User: The target is an SCP2 domain-containing protein from Gammaproteobacteria: MSVEFLSDEWFAKVKEIRDAAGDVSAPAALADLVINITVSGDGGEKALSLVGGMIEEGHRDEAPTTLILPPDLAKRIFIEGDQSAGMQGFMSGQIRIEGDMSKLMALQSAQPTDDQKQLMKQIQDITA

The starting minibinder is: SPERERQRLLWEAALLYAAALIRAAQREKRRRGGRLSPKMRRNLEELLGVTEQALREIPPETADEREARRRFRRVRRLIRRLLAN

The predicted pose of the binder on its target:
């Protein structure tokens, strides 16, 4: 059932979950927000983006902001919702930010919609 | 300077994570008659540790540093109050 975070199978399952959910409303503050994520570890780099607060595979050219962080931290923050990991990552310098840093503030201030919470739960459930 | 602005924004990002957990804990206490689940207590204890480390590491030399320290001290106080019950 669960698959390794950032594996090809993981990305395929995330896409299936997103496609099955259809149109998912974003908070108004995030409707046009795109943030790229580079997950950088010993095995190389993986590209993700947050579009309206939801995970997509790959980077988007229009994104004004990129976060760079290691895989274990990315999983704790973006999949598990671990608030202490987020705070620790920013305080320790493990998270690097390129581009427009103010866009990060918008992302962090918004509350996910109920549809987004359900989608995130499904993604959490399939992630090893 | 650009370095100081970057550092200020990184502290702001960290403080937003702390605020989110504190709000969740306050809501839980309201729903549960003043008590926190064991999981929430562990999460708050972890956050307290990170907050205390921040206060040890941030010097009080610039206005931005002094402001960040004030905000981290408030976070520490709120977490301690939540854990006291």
């Amino acid at each position: 059932m669960s698959v390794e975070f950032l594996s090809d199978e993981w990305f395929a399952k995330v896409k299936e979950i997103r496609d099955a959910a259809g149109d998912v409303s974003a908070p108004a503050a995030l409707a046009d927000l795109v943030i790229n994520i580079t997950v950088s570890g010993d095995g190389g780099e993986k590209a993700l983006s947050l579009v309206g607060g939801m995970i997509e595979e790959g980077h988007r050219d229009e994104a004004p902001t990129t976060l760079i962080l290691p895989p274990d931290l990315a999983k704790r923050i973006f999949i598990e919702g671990d608030q202490s990991a987020g705070m620790q990552g920013f305080m320790s310098g493990q998270i690097r930010i390129e581009g427009d840093m103010s866009k990060l503030m918008a992302l962090q201030s918004a509350q996910p919609t109920d549809d987004q919470k359900q989608l995130m739960k499904q993604i959490q459930d399939i992630t090893a | 300077s650009p370095e100081r602005e970057r550092q200020r924004l990184l502290w702001e990002a960290a403080l937003l994570y702390a605020a989110a957990l504190i709000r969740a804990a306050q809501r839980e206490k309201r729903r549960r008659g003043g008590r926190l689940s064991p999981k929430m207590r562990r999460n708050l204890e972890e956050l307290l540790g990170v907050t205390e480390q921040a206060l040890r590491e941030i010097p009080p030399e610039t206005a931005d540093e002094r402001e960040a320290r004030r905000r981290f001290r408030r976070v520490r106080r709120l977490i301690r109050r939540l854990l006291a019950n």

Where do they meet?

Model: The site is mostly helical, with a hydrophobic patch formed by target Met87, Phe90, Met91, Met101 and Met105, alongside polar Gln83, Ser84 and Gln108. The binder's first helix supplies most contacts, supported by its second and third. All complexes here are modeled, so structures and binding outcomes are predictions, not measurements.

User: What happens when binder Ala14 goes to Leu and Leu47 to Asn?

Model: The variant is predicted to bind more weakly. Ala14, in helix 1, sits against target Met87 and Met91, while Leu47, in helix 2, meets target Ser84 and Met87. No reliable pose emerges, so crowding at 14 and lost hydrophobic contact at 47 are only possibilities.

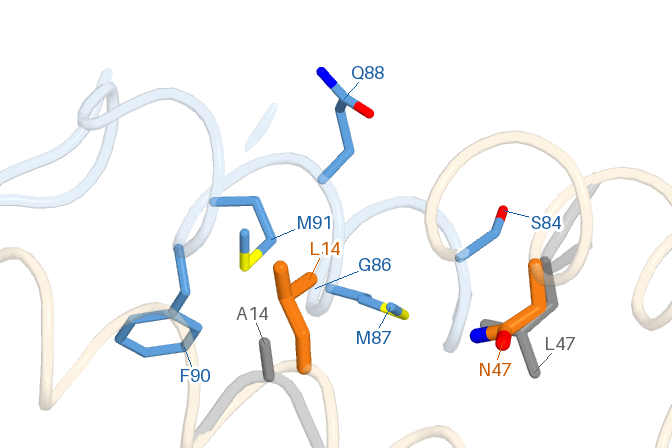
Ala14 to Leu and Leu47 to Asn, overlaid on the earlier pose, with old side chains gray, new ones orange and target residues, including Met87 and Met91, blue. The close-ups each come from a single predicted structure, whose polar contacts are dashed; the text follows the consensus of the predictions, so the two can differ.

User: And Ala14 to Trp with Leu47 to Tyr?

Model: This pair is also expected to reduce affinity, and its placement is uncertain. Both positions flank target Met87, where large rings may not fit. The starting design remains the baseline.

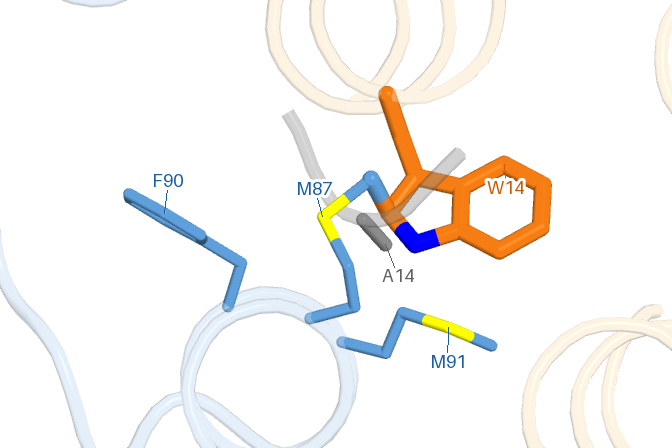
Ala14 to Trp beside target Met87, Phe90 and Met91.

User: What about Ala13 to Leu and Leu21 to Arg, both in helix 1?

Model: Predicted binding is about the same, so neither is kept. Leu13 retains target Phe90 and reaches Leu104 and Met105, but loses a backbone hydrogen bond to target Gln108. Arg21 adds a hydrogen bond to target Gln83, while binder Leu10 and Tyr17 slip off Phe90. Gains and losses may cancel.

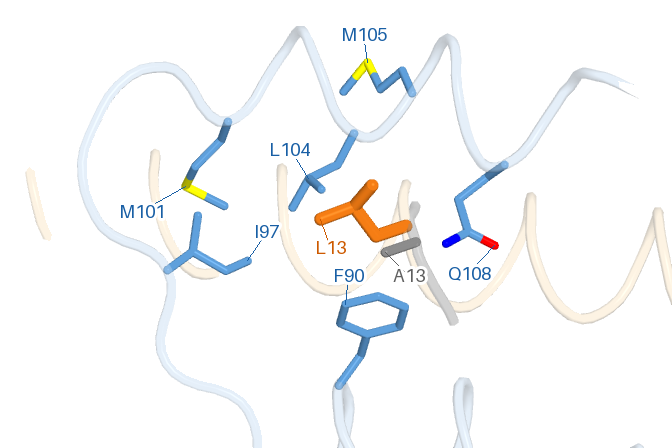
Ala13 to Leu among target Phe90, Leu104, Met105 and Gln108.

User: How do Leu9 to Glu and Asn43 to Lys fare?

Model: They are predicted to boost binding greatly, giving a new baseline. Glu9, in helix 1, touches target Met101 as leucine does, and neither residue at 43, in helix 2, has a steady target contact. Elsewhere, binder Glu12 shifts from target Met105 to Met101, Leu16 gains target Leu104, and Ala18 gains target Met87. These modest shifts don't readily explain the gain, and neither mutation can be credited alone.

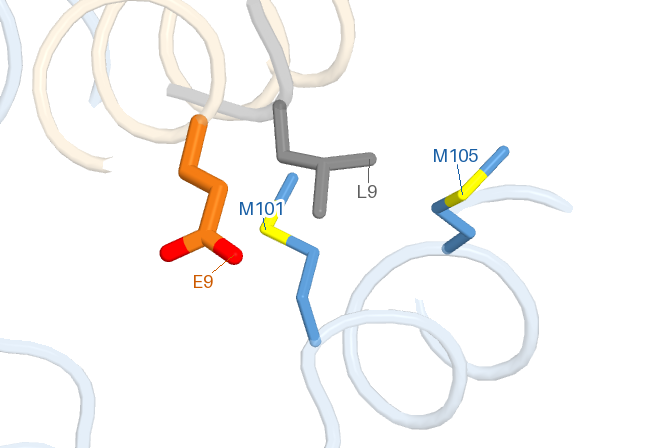
Leu9 to Glu near target Met101 and Met105.

User: From that baseline, what does Leu16 to Ala do?

Model: It is expected to make a far weaker binder. Leu16, in helix 1, lies against target Leu104, Met105 and Gln108. Alanine no longer reaches Leu104, and binder Glu12 loses target Met101, so thinner packing may be the cost in this background.

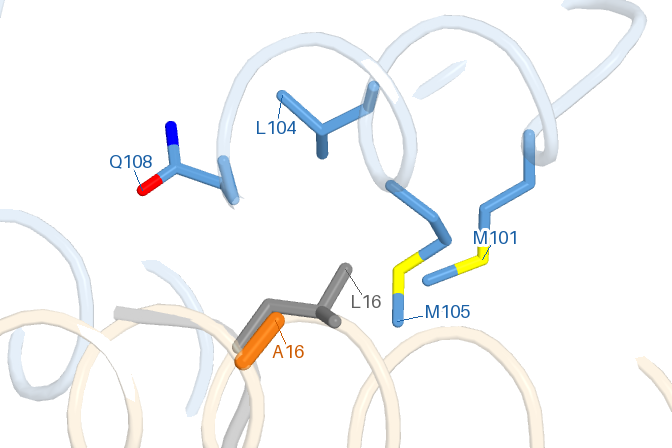
Leu16 to Ala facing target Leu104, Met105 and Gln108.

User: And Arg27 to Lys?

Model: That is predicted to diminish binding. Arg27, in helix 1, hydrogen-bonds to Gln111 in a target loop, whereas lysine finds no lasting partner. Binder Arg23 also loses its bond to the backbone of target Gln108. The charge is unchanged, so arginine's reach and branched donor group probably matter.

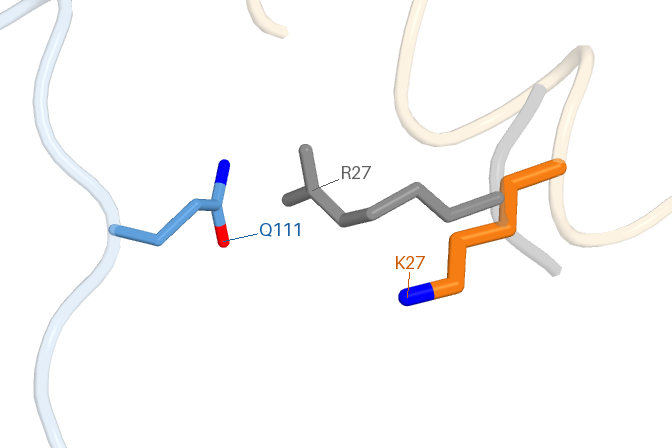
Arg27 to Lys beside target Gln111.

User: What if Leu10 to Lys accompanies Leu16 to Ala?

Model: The pair is predicted to bind more tightly, and both mutations join the baseline. Leu10, in helix 1, only grazes target Phe90 and Ile95, while Lys10 rests on Phe90 and Met91, presumably through its hydrocarbon stem. Ala16 still lacks target Leu104. Since Ala16 alone is strongly unfavorable, Lys10 appears to more than compensate.

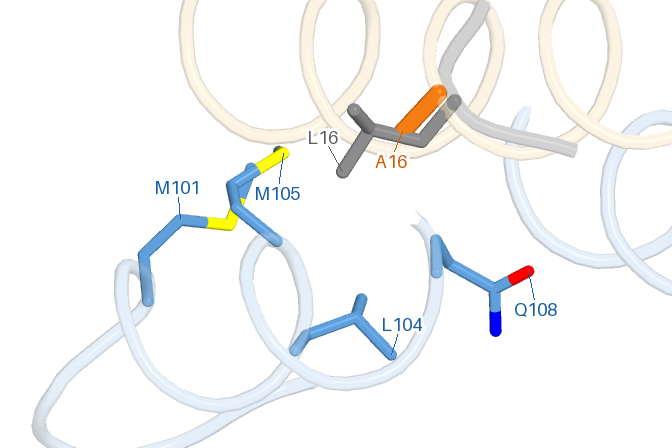
Leu16 to Ala with target Met101, Leu104, Met105 and Gln108.

User: What does Arg23 to Tyr give?

Model: A large drop in affinity is expected. Arg23, in helix 1, donates a hydrogen bond to the backbone of target Gln108. A rigid phenol may be unable to reproduce it, though the variant has no dependable pose to confirm that.

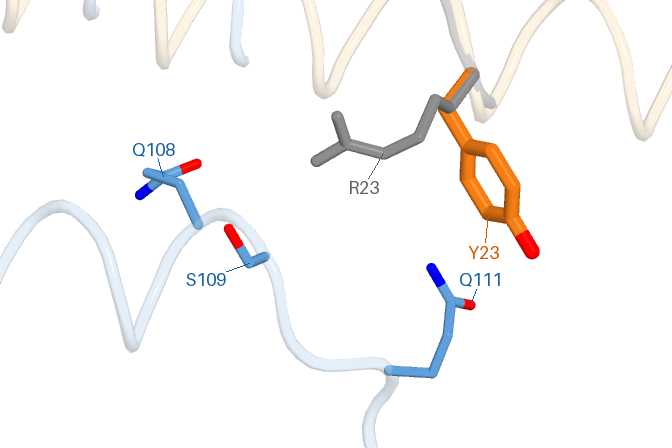
Arg23 to Tyr, overlaid on the earlier pose, near target Gln108, Ser109 and Gln111.

User: How about Ala20 to His with Glu46 to Asp?

Model: This variant is predicted to bind far more weakly. Ala20, in helix 1, lies just beside target Gln83 and Gln108, and Glu46, in helix 2, hydrogen-bonds to target Ser84 and forms a salt bridge with target Arg76. Histidine may be too bulky or aspartate too short, but the new complex is unresolved.

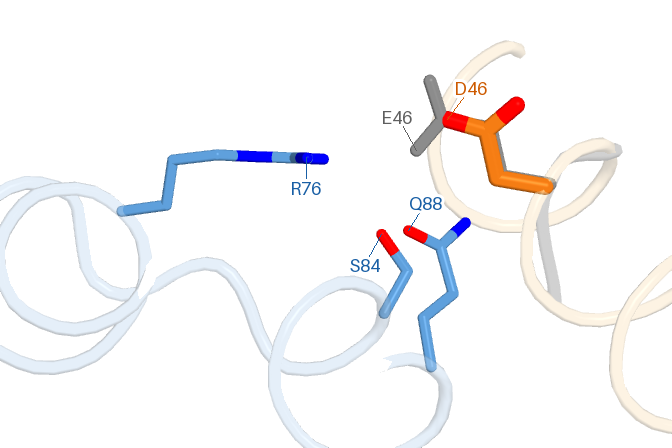
Glu46 to Asp, overlaid on the earlier pose, with target Arg76, Ser84 and Gln88.

User: This round changes Tyr17 to Phe. What follows?

Model: It is expected to enhance affinity and is carried forward. From helix 1, both rings contact target Ile77, Gln83, Gly86, Met87, Phe90, Leu104 and Gln108. With the contacts unchanged, a plausible reason is that phenylalanine avoids burying a hydroxyl in a largely nonpolar pocket.

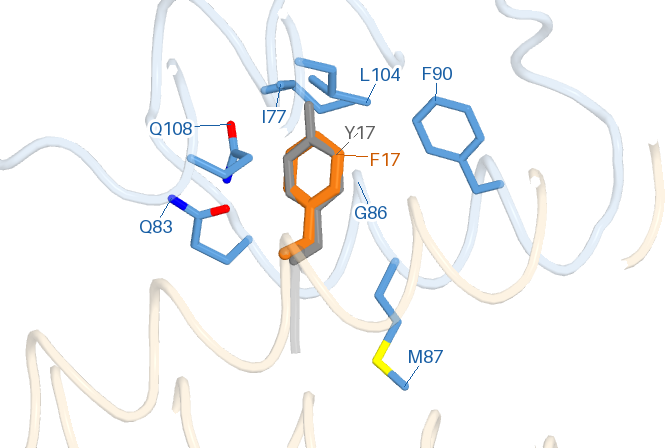
Tyr17 to Phe among target Ile77, Met87, Phe90 and Leu104.

User: And Thr51 to Phe?

Model: Much weaker binding is predicted, with no trustworthy pose. Thr51, in helix 2, just brushes target Met87, and there may be no room there for a ring.

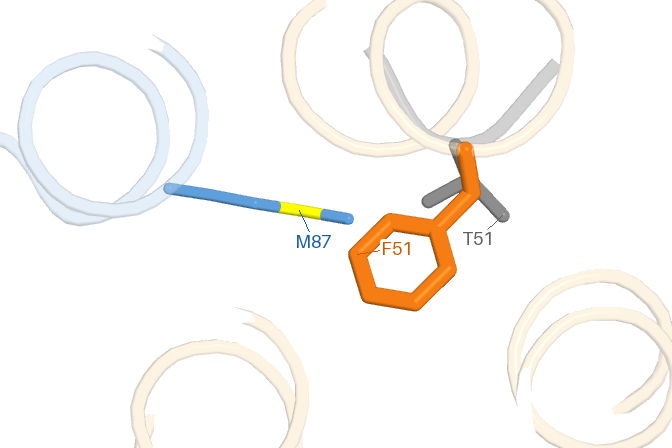
Thr51 to Phe, overlaid on the earlier pose, beside target Met87.

User: What about Glu46 to Ser?

Model: Expected affinity is essentially unchanged, so Glu46 stays. Serine preserves the hydrogen bond to target Ser84 and removes a negative charge near target Asp82, while binder Lys43 gains contacts with target Gly81 and Asp82. An acid seems dispensable here.

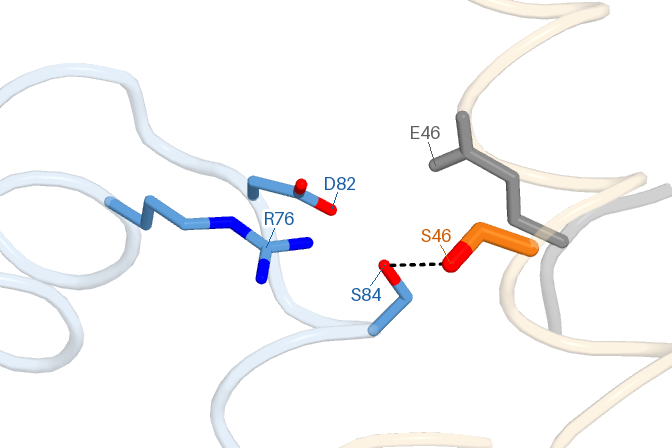
Glu46 to Ser near target Arg76, Asp82 and Ser84.

User: How does Lys10 to Phe do?

Model: It is predicted to diminish binding sharply. Lysine lies along target Phe90 and Met91, whereas the variant cannot be placed with confidence. The spot may suit a flexible chain better than a rigid ring, despite its hydrophobic neighbors.

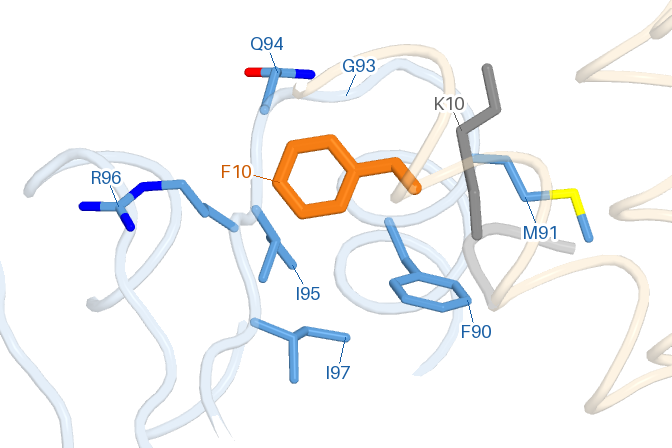
Lys10 to Phe near target Phe90, Met91, Ile95 and Ile97.

User: And Glu9 to Arg with Ala54 to Ile?

Model: That is expected to be a much weaker binder, and it adopts a different pose. Arg9 loses glutamate's contact with target Met101, while Ile54, in helix 2, presses on target Met91, which alanine only skims. Either the charge reversal or the added bulk could drive the shift.

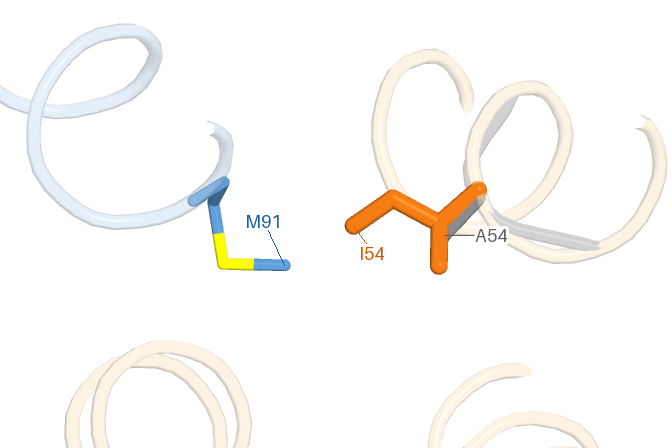
Ala54 to Ile beside target Met91, with the old binder overlaid on the new pose.

User: What happens with Phe17 to Val?

Model: It is predicted to bind about as tightly, and the baseline keeps Phe17. Valine retains only target Gln83, Met87 and Phe90, and binder Lys10 loses its packing. Binder Lys43, however, gains hydrogen bonds to target Gln83 and the Gly81 backbone, which may offset the emptier pocket.

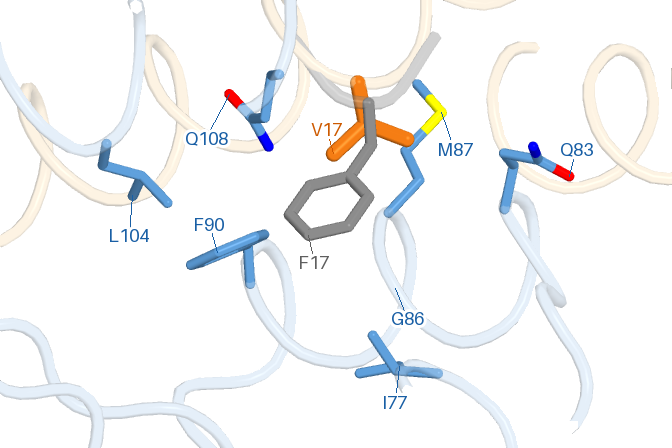
Phe17 to Val among target Ile77, Gln83, Met87 and Phe90.

User: And Trp11 to Val with Phe17 to Leu?

Model: Together they are expected to reduce affinity. Val11, in helix 1, still touches target Met91, but Leu17 keeps only target Gly86, Phe90 and Gln108. Binder Lys10 also loses target Met91, and Ala18 loses target Met87. Looser packing is a likely cause, though neither mutation is isolated.

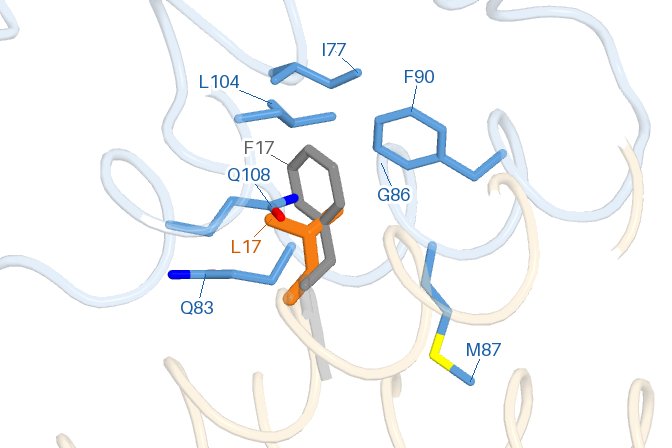
Phe17 to Leu among target Gly86, Met87, Phe90 and Gln108.

User: What do Val50 to Phe and Ala54 to Ile do?

Model: The variant is predicted to bind much more weakly and has no convincing pose. Val50 already meets target Met87 and Gln88, with Ala54 close to target Met91, so enlarging both may push helix 2 away.

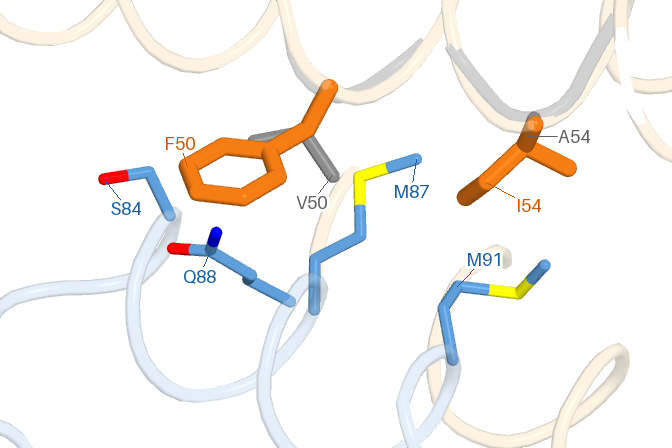
Val50 to Phe and Ala54 to Ile, overlaid on the earlier pose, against target Met87, Gln88 and Met91.

User: How about Ala14 to Arg with Phe17 to His?

Model: This is expected to reduce affinity greatly. Arginine would put bulk and charge where Ala14 nestles against target Met87 and Met91, and histidine would bring polarity into the pocket around binder Phe17. Either could hurt, but the new contacts are unknown.

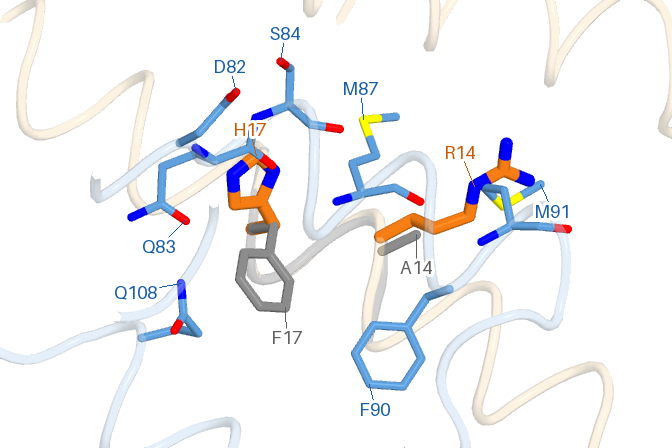
Phe17 to His and Ala14 to Arg, overlaid on the earlier pose, near target Met87, Phe90 and Met91.

User: And Glu46 to Leu?

Model: A far weaker binder is expected, with no settled pose. Leucine's side chain cannot hydrogen-bond to target Ser84 as glutamate and serine do, which suggests that this position needs a suitably placed polar group.

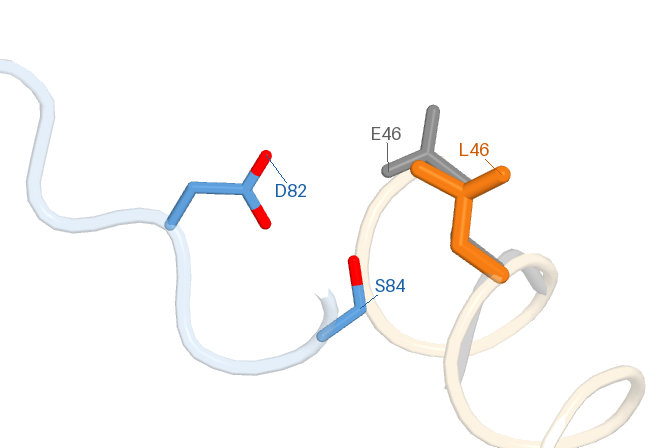
Glu46 to Leu, overlaid on the earlier pose, beside target Asp82 and Ser84.

User: Which design comes out best overall?

Model: It combines Leu9 to Glu, Leu10 to Lys, Leu16 to Ala, Tyr17 to Phe and Asn43 to Lys, and is predicted to bind far more tightly than the start: SPERERQREKWEAALAFAAALIRAAQREKRRRGGRLSPKMRRKLEELLGVTEQALREIPPETADEREARRRFRRVRRLIRRLLAN

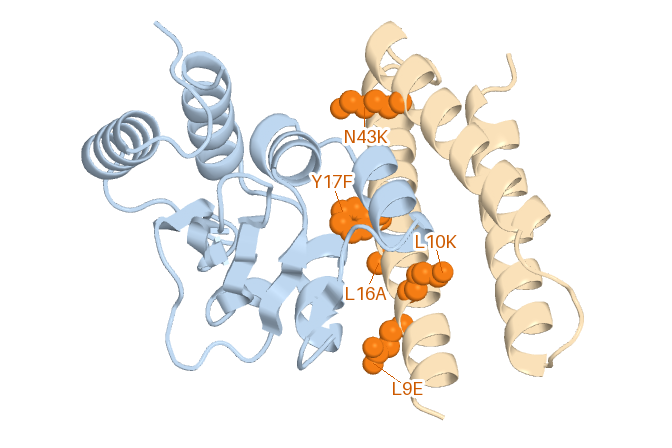
The final complex, with the target pale blue, the binder pale orange and side chains that differ from the start as orange spheres.

User: So what does this target want from a binder?

Model: The predictions favor close packing over target Met87, Phe90 and Met91, supplied by binder Lys10, Trp11, Ala13, Ala14 and Phe17, with Leu47, Val50 and Phe72 alongside. Position 17 prefers phenylalanine to tyrosine, though valine is tolerated. Position 10 favors flexible lysine, and Ala16 is favored only in its company. Glu9 and Lys43 are supported as a pair.

At the polar edge, the models favor arginines at binder 23 and 27 for target Gln108 and Gln111, and glutamate or serine at binder 46 for target Ser84. They disfavor leucine at 46 and the aromatic rings tried at 10, 23 and 51. Extra bulk at binder 14, 20, 50 and 54 also looks risky, although that evidence comes only from paired mutations.